# Mutating a nanobody against a Clostridium transcriptional regulator

The starting design is a 126-residue nanobody that sets all three CDR loops against a transcriptional regulatory protein from Clostridium, or possibly one domain of it.

Target sequence: MRERIRYMRAIYSLTQKEIGNALGCAKQYITNIEKNRVNATDEKLEEILLITVKLGEAKKHGNFDEIMQELINTRKEIIEKEK

Starting nanobody: QVQLQESGGGLVQAGGSLTLSCAVSGLTFSLYSMGWFRQAPGKEREFVAAIDRDGGATYYTDSVKGRFTISRDNAKNTVFLQMNSLKPEDTAVYYCAAAEYGEDYISGTPDDYDYWGQGTQVTVSS

Folding the sequences together gives this model.
């Protein structure tokens, strides 16, 4: 799974920072996961892969900024409800 | 007022098991990465394990890898450390810690943690 995340990110020309922005985590969090420096659940790895593909498809269709902002707003709403 | 309260420490024979708990109040627990640290007499406080906000990623110091498991229950505002195959070298005061990040991240560095518990003693006899 970790190799597939790195591979798909490379194919879509996405940075680790871009993936982190969508998930609300630091760039280094993504780096550590891709390089197998931390343990990660299959659910977490699937979440990262799905976000990578979603952002990559958005880039192909020319709506990357719109999709990124949508992901950020959704995360902010969840955080506010947890407050 | 933020409070972190460790429990579950005690005396155990080598090869035995303990589960530590840390109850957290006064903050929105799901927004904090959590860590466990320990300090043996005459030694500096050292990193043991860390867990991200939703439990999706964990990190361990090499000496406990395969023996200890960090986990969390965000509904109960509690982080756990399951300690198996305990050794006399695991004898220490164990501290839980909470880190507030603008972005989620796992850290083994004590200075990255904003809140600390008072500690619970674990003693492993040979």
């Amino acid at each position: 799974m970790r190799e597939r995340i790195r591979y798909m990110r490379a194919i879509y020309s996405l940075t680790q920072k871009e993936i982190g922005n969508a998930l609300g985590c630091a760039k280094q969090y993504i780096t550590n996961i891709e390089k197998n420096r931390v343990n990660a659940t299959d659910e977490k790895l699937e979440e990262i892969l799905l976000i990578t593909v979603k952002l990559g498809e958005a880039k192909k269709h020319g709506n990357f900024d719109e999709i990124m902002q949508e992901l950020i707003n959704t995360r902010k709403e969840i955080i506010e409800k947890e407050k | 007022q933020v409070q972190l309260q460790e429990s579950g420490g005690g005396l155990v024979q080598a090869g035995g098991s303990l589960t530590l708990s840390c109850a957290v109040s006064g903050l929105t627990f799901s927004l904090y990465s959590m860590g466990w640290f320990r300090q043996a007499p005459g030694k500096e406080r050292e990193f043991v394990a860390a867990i991200d906000r939703d439990g999706g990623a964990t990190y361990y110091t090499d000496s406990v890898k395969g023996r200890f498991t960090i986990s969390r229950d965000n509904a109960k505002n509690t982080v756990f450390l399951q300690m198996n195959s305990l050794k006399p070298e695991d004898t220490a005061v164990y501290y839980c810690a909470a880190a507030e990040y603008g972005e989620d991240y796992i850290s083994g560095t004590p200075d990255d943690y904003d809140y600390w518990g008072q500690g619970t003693q674990v003693t492993v006899s040979s």

Residues are numbered sequentially along each chain, without an antibody numbering scheme. All structures and outcomes here are computed, and none has been tested by experiment.

In CDR1, Thr28, Ser30 and Leu31 meet Ile79 and Glu82 near the target's C-terminus. In CDR2, Asp52 and Ala57 touch target Tyr29, Asp54 pairs with target Lys44, and Gly56, Thr58 and Tyr59 run alongside the target loop from Val38 to Thr41. In CDR3, residues 103 to 105 lie against another target loop, Gly24 to Ala26, and Glu103 forms a salt bridge with target Lys17.

Each mutant is built on and compared with the best design so far, called the reference.

## 1. A57V

Ala57 in CDR2 rests against the ring of target Tyr29. With valine in its place, predicted affinity rises. Val57 keeps that contact and also reaches target Ile33 and Val38, so its two extra methyl groups probably fill out a small hydrophobic patch. The mutant becomes the reference.

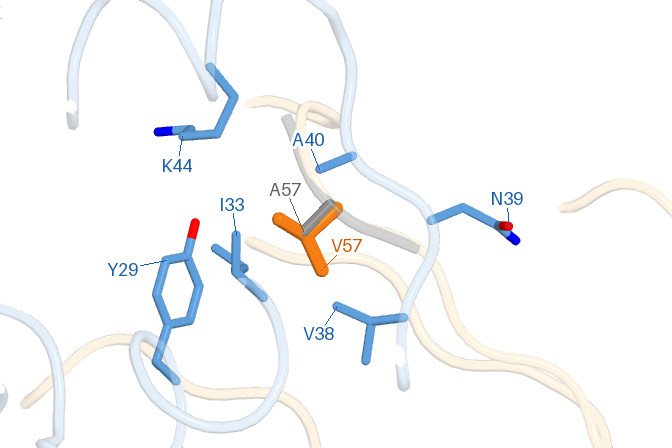
A57V, with the old side chain in gray, the new one in orange and target residues, including Tyr29, Ile33 and Val38, in blue. The close-ups each come from a single predicted structure, whose polar contacts are dashed; the text goes by what most predictions agree on, which may be fewer bonds.

## 2. D104N/Y105R

In CDR3, Asp104 makes backbone hydrogen bonds with target Gly24 and Ala26 and touches Cys25, while Tyr105 only grazes target Ala26 and Tyr29. The double mutation raises predicted affinity and is carried forward.

Asn104 preserves the existing contacts and adds one with target Tyr29, which Arg105 merely brushes. A neutral amide may be easier to bury here than a carboxylate, but neither mutation can be credited alone.

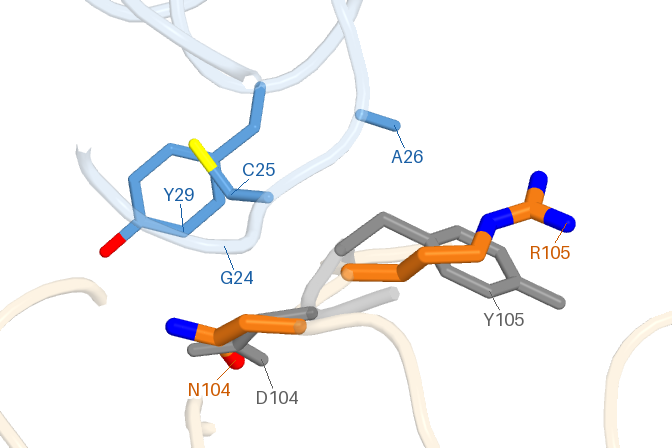
D104N/Y105R beside target Gly24, Cys25, Ala26 and Tyr29.

## 3. L31W/G56F

Leu31 in CDR1 lies against target Ile79, and Gly56 in CDR2 shares a backbone hydrogen bond with target Thr41. When both become aromatic, predicted affinity falls sharply, and the reference stands.

Trp31 touches target Ile79 and Lys83 and hydrogen-bonds to Glu82. Phe56 keeps the backbone bond and meets target Thr41, Glu43 and Lys44. However, binder Thr28 leaves target Glu82, and binder Asp54 loses its salt bridge. The added bulk may displace more useful contacts than it creates.

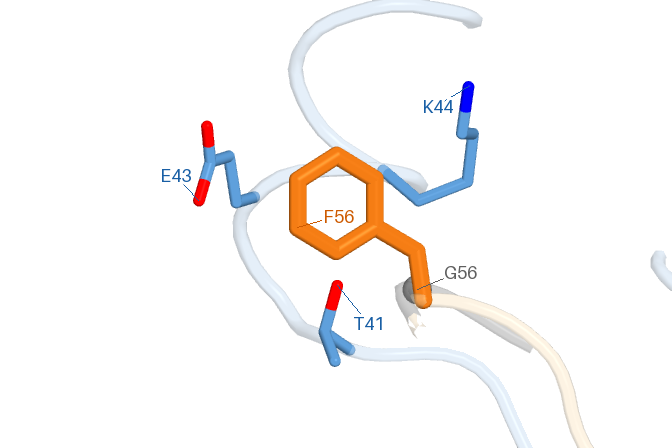
The G56F mutation with target Thr41, Glu43 and Lys44.

## 4. G56T/I106L

Gly56, bonded to the backbone of target Thr41, becomes threonine, and Ile106 in CDR3, which skims target Tyr29 and Val38, becomes leucine. The result is a large fall in predicted affinity, so neither is kept.

Thr56 retains the bond and touches target Thr41 and Lys44, and Leu106 settles against target Val38. Binder Val57, though, loses target Ile33. A side chain at 56 may nudge CDR2 out of place, although the two mutations are not separated.

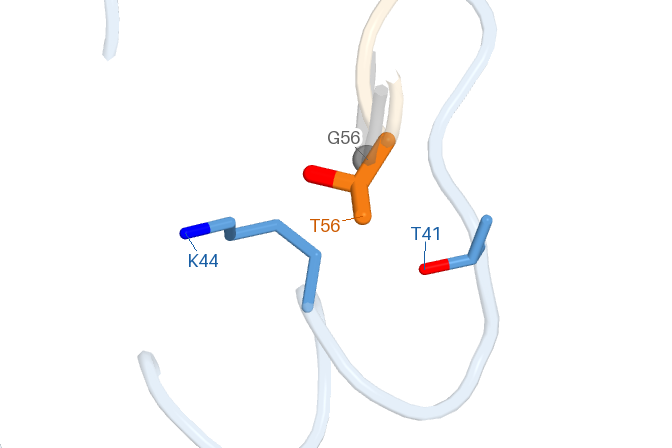
The G56T mutation with target Thr41 and Lys44.

## 5. A99L

Ala99, near the start of CDR3, has no lasting contact with the target. Predicted affinity rises with leucine, and A99L joins the reference.

Leu99 makes no steady contact either, and binder Tyr101 gives up its hydrogen bond and packing with target Lys83. The contacts do not explain the gain, though leucine might support the loop from within the nanobody.

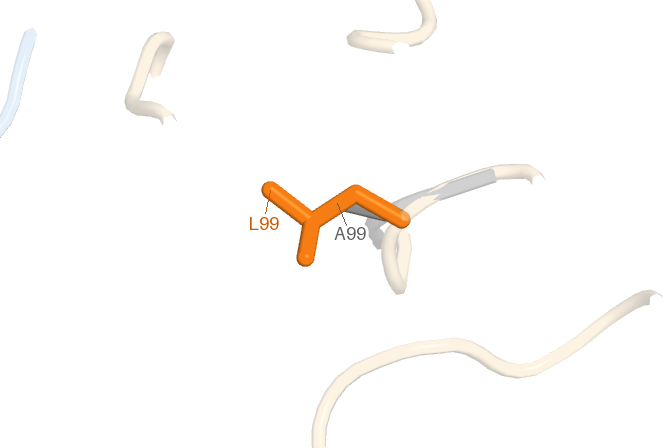
A99L, with no target residue near enough to be drawn.

## 6. Y59F

Tyr59 in CDR2 leans on target Val38, and phenylalanine removes only its hydroxyl. Predicted affinity falls, so tyrosine stays.

Phe59 still touches Val38, while binder Leu31 and Tyr101 gain contacts with target Glu82 and Ile79, respectively. Binder Asn104, however, loses its backbone bond to target Ala26, along with the packing and hydrogen bond it has with Tyr29 in the current reference. Tyrosine may help hold CDR3 in position indirectly.

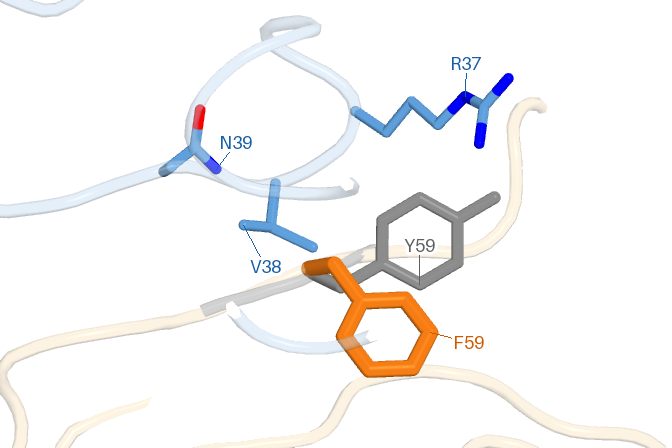
Y59F next to target Arg37, Val38 and Asn39.

## 7. G55L

Gly55 in CDR2 makes only glancing contact with target Thr41. Leucine brings a steep fall in predicted affinity and is not adopted. The mutant has no reliably modelled placement, so its contacts cannot be read. Glycine may permit a tight turn here, or there may be no room for a side chain.

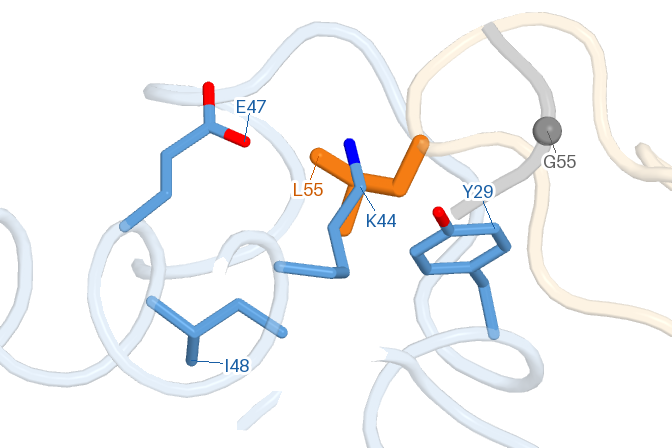
G55L overlaid on the reference pose, with target Tyr29, Lys44, Glu47 and Ile48.

## 8. G55Y

The same glycine, at the edge of target Thr41, now becomes tyrosine. Predicted affinity drops far below that of the reference, and no dependable complex emerges. An aliphatic and an aromatic side chain fare alike, which suggests a problem of space or backbone shape. Gly55 remains, although small replacements are untested.

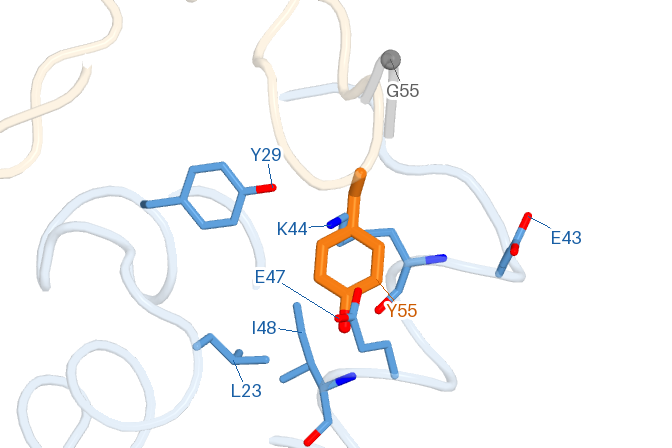
G55Y overlaid on the reference pose, among target residues including Tyr29, Lys44 and Glu47.

## 9. V57S

Val57 sits among target Tyr29, Ile33 and Val38. With serine, predicted affinity falls greatly and the docking becomes uncertain, so valine is retained. The order of valine, then alanine, then serine is what a hydrophobic patch would be expected to produce: serine covers little of it and brings a hydroxyl that is costly to bury.

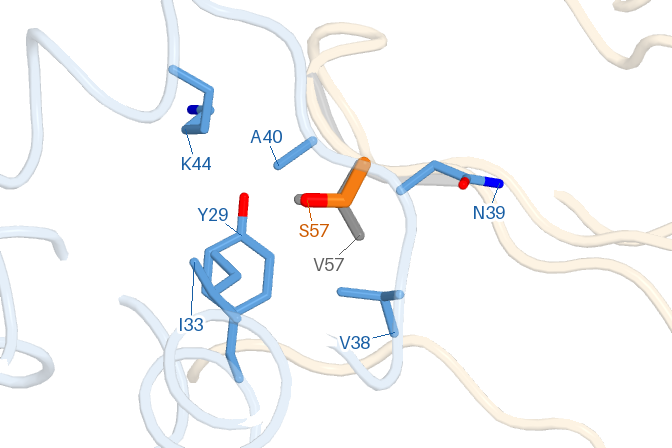
V57S overlaid on the reference pose, with target Tyr29, Ile33, Val38 and their neighbours.

## 10. D54M

Asp54 in CDR2 forms a salt bridge with target Lys44 but also lies near the like-charged target Glu47. Methionine causes a large fall in predicted affinity and is discarded. No trustworthy arrangement is found for this mutant. Removing the charge ends both attraction and repulsion, and the attraction appears to matter more.

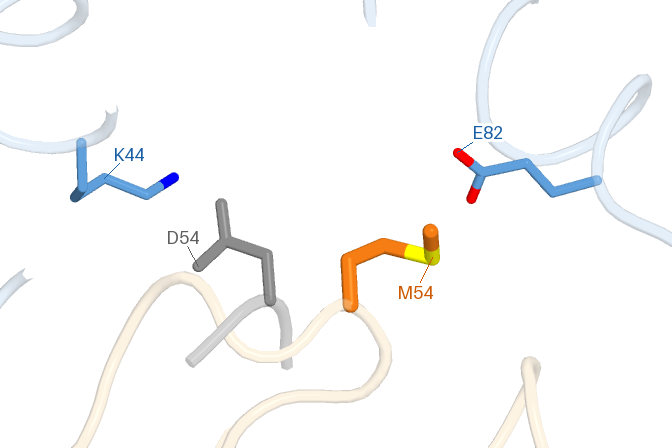
D54M with target Lys44 and Glu82.

## 11. D54Q

Glutamine replaces the same aspartate, near target Lys44 and Glu47, with a longer side chain that is polar but neutral. Here too predicted affinity falls steeply, and Asp54 stays.

Gln54 hydrogen-bonds to Lys44, and binder Leu31 and Tyr101 gain contacts near the target's C-terminus. Yet binder Ser30 loses its bond to target Glu82, Asp52 its packing against target Tyr29, and Val57 its contact with target Ile33. A neutral hydrogen bond seems a poor substitute for the short, charged anchor.

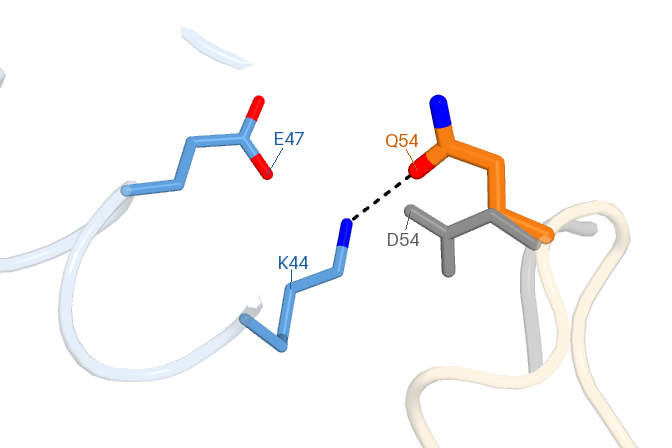
D54Q with target Lys44 and Glu47.

## 12. G56K

Gly56 meets target Thr41 through its backbone, and lysine adds a long, positive side chain. Predicted affinity is much lower, and the mutant is set aside. Its position on the target is unresolved, but this single mutation shows that a change at 56 is enough for a large loss. Crowding or backbone strain would also fit the mutants carrying phenylalanine and threonine.

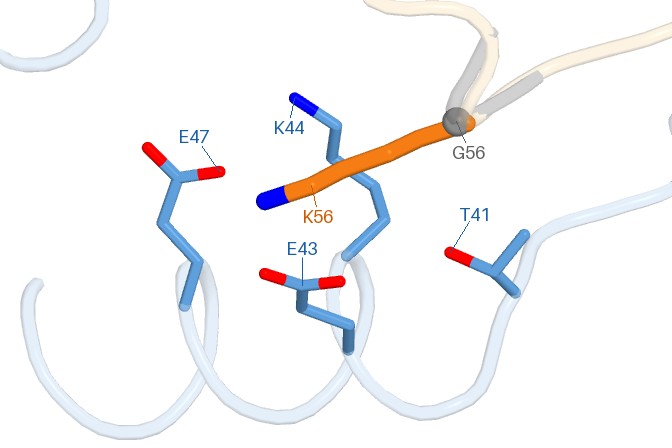
G56K overlaid on the reference pose, with target Thr41, Glu43, Lys44 and Glu47.

## 13. T28D

Thr28 in CDR1 rests against target Glu82. On changing it to aspartate, predicted affinity falls a long way, so threonine is kept. The models offer no credible binding geometry. A likely cause is repulsion between the new carboxylate and Glu82, which nearby target Lys83 apparently does not offset.

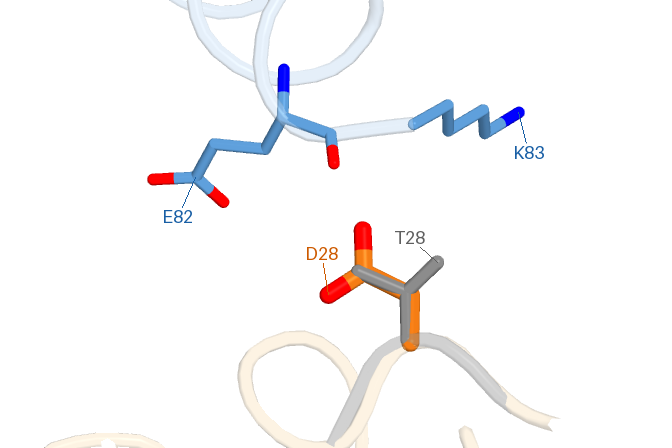
T28D overlaid on the reference pose, with target Glu82 and Lys83.

## 14. L31Q/E103W

In the current reference, Leu31 touches target Ile79 and Lys83, and Glu103 touches target Cys25 and Ala26. This pair of mutations lowers predicted affinity greatly and is not carried forward.

Gln31 trades its packing for a hydrogen bond to target Glu82. Trp103 spreads across target Asn21, Gly24, Cys25 and Ala26 and bonds to the Ala26 backbone. Meanwhile, binder Asn104 loses its hydrogen bonds to target Ala26 and Tyr29, and Thr28 parts from target Glu82. Lost hydrophobic contact, a shifted CDR3 or both could be responsible.

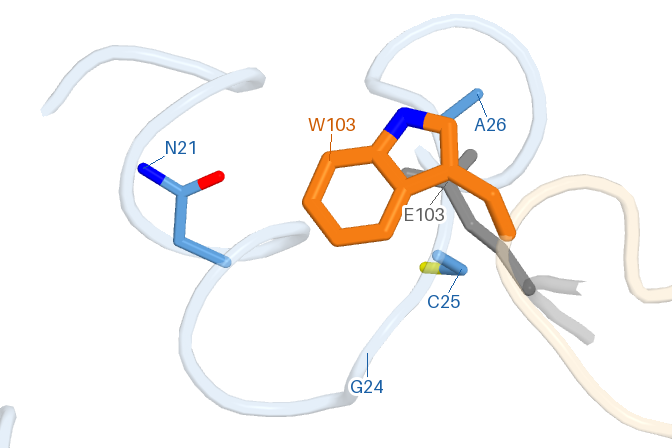
The E103W mutation with target Asn21, Gly24, Cys25 and Ala26.

## 15. G56E/T58S

Gly56 and Thr58 make backbone hydrogen bonds with target Thr41 and Asn39, respectively, and Thr58 has a further hydrogen bond to Asn39. Predicted affinity falls heavily with the two mutations, leaving the reference unchanged. The complex cannot be modelled with confidence. Losing the glycine may be sufficient, so little can be concluded about serine at 58.

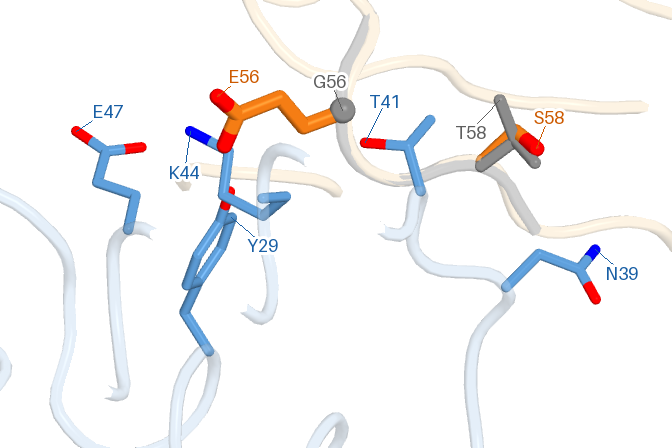
G56E/T58S overlaid on the reference pose, with target residues including Asn39, Thr41 and Lys44.

## 16. G56N

Asparagine, which often stands in for glycine in turns, now takes the position facing target Thr41. Predicted affinity falls sharply, no convincing placement is found, and Gly56 remains. Aromatic, neutral polar, positive and negative replacements have all accompanied large losses, suggesting that the absence of a side chain is what suits this site.

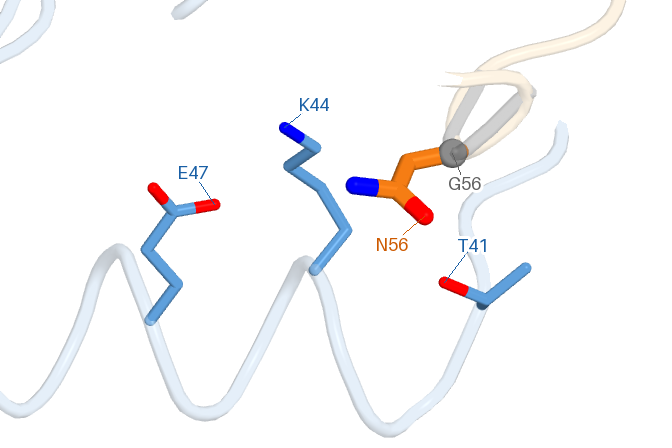
G56N overlaid on the reference pose, with target Thr41, Lys44 and Glu47.

## 17. Y59L

Leucine replaces the tyrosine ring that lies against target Val38. The mutant falls below the reference in predicted affinity and is dropped.

Leu59 maintains the Val38 contact, but binder Asn104 loses its hydrogen bond and packing with target Tyr29, and Thr28 loses target Glu82. As with phenylalanine, hydrophobic contact alone seems unable to preserve the surrounding interface.

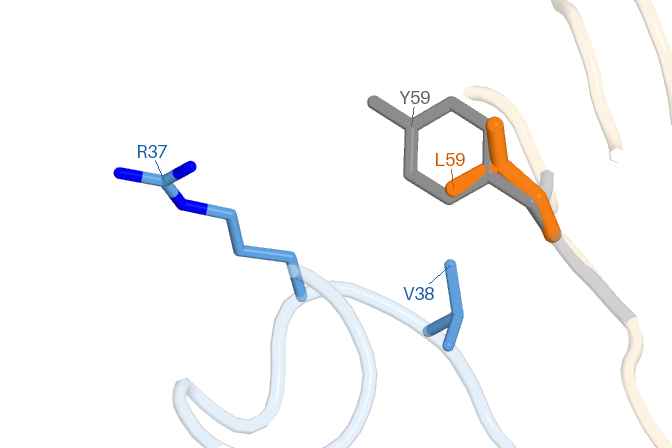
Y59L with target Arg37 and Val38.

## 18. Y59K

Tyr59, the partner of target Val38, becomes lysine. This time the fall in predicted affinity is large, and the mutation is not kept. No reliable docking remains. Lysine probably covers Val38 poorly and may be repelled by target Arg37, which would explain why it fares worse than either hydrophobic replacement.

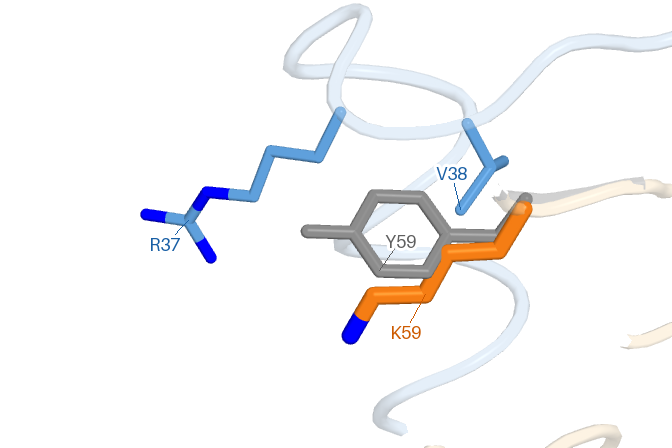
Y59K overlaid on the reference pose, with target Arg37 and Val38.

## 19. D52Y/N104Y

Asp52 and Asn104 both touch and hydrogen-bond to target Tyr29, and Asn104 also holds the target loop from Gly24 to Ala26. With tyrosine at both positions, predicted affinity falls far, and the reference stands. The binding arrangement is too uncertain to interpret. Two large rings may crowd Tyr29 and disrupt its hydrogen bonds, though their separate effects are unknown.

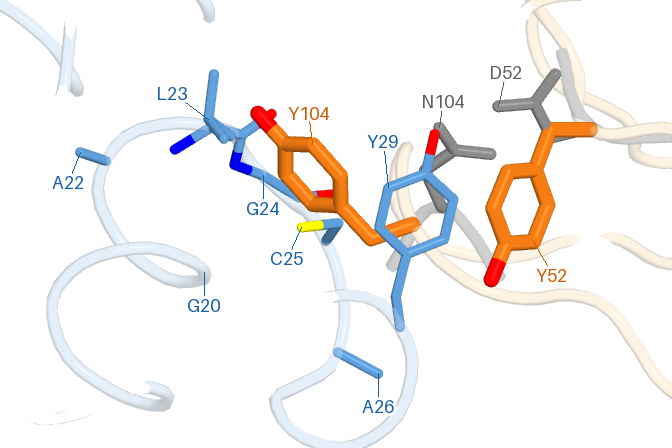
D52Y/N104Y overlaid on the reference pose, with target residues including Gly24, Cys25, Ala26 and Tyr29.

## The resulting design

The best design is the mutant from trial 5, A57V/D104N/Y105R/A99L. Its predicted affinity is far above that of the start, and its interface is modelled with confidence.

Final nanobody: QVQLQESGGGLVQAGGSLTLSCAVSGLTFSLYSMGWFRQAPGKEREFVAAIDRDGGVTYYTDSVKGRFTISRDNAKNTVFLQMNSLKPEDTAVYYCAALEYGENRISGTPDDYDYWGQGTQVTVSS

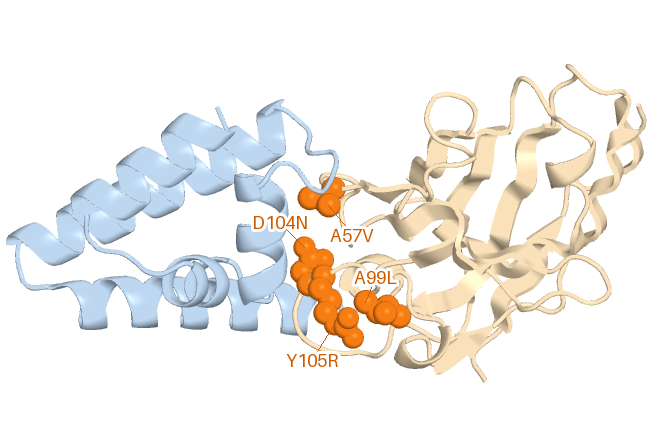
The whole final complex, with the target in pale blue, the binder in pale orange and the side chains that differ from the start as orange spheres.

## What this target wants from a binder

The predictions favor an interface centred on target Tyr29. Binder position 57 needs a compact hydrophobic side chain, such as valine, to cover Tyr29, Ile33 and Val38, while small polar residues at binder positions 52 and 104 hydrogen-bond to Tyr29. Aspartate is preferred at 54, facing target Lys44, and tyrosine at 59, against target Val38. Backbone hydrogen bonds from binder positions 56, 58 and 104 secure the two target loops.

In CDR1, the models favor keeping Thr28 and Ser30 beside target Glu82, and Leu31 against target Ile79. Binder Leu99 helps without a steady target contact, and Arg105 is supported only together with Asn104.

The changes to avoid, by these predictions, are replacing the binder's glycines at 55 and 56, neutralizing 54, or placing serine at 57, a positive charge at 59 or a negative charge at 28. Extra contacts from a larger side chain are no guarantee of higher predicted affinity, particularly when established contacts are lost elsewhere.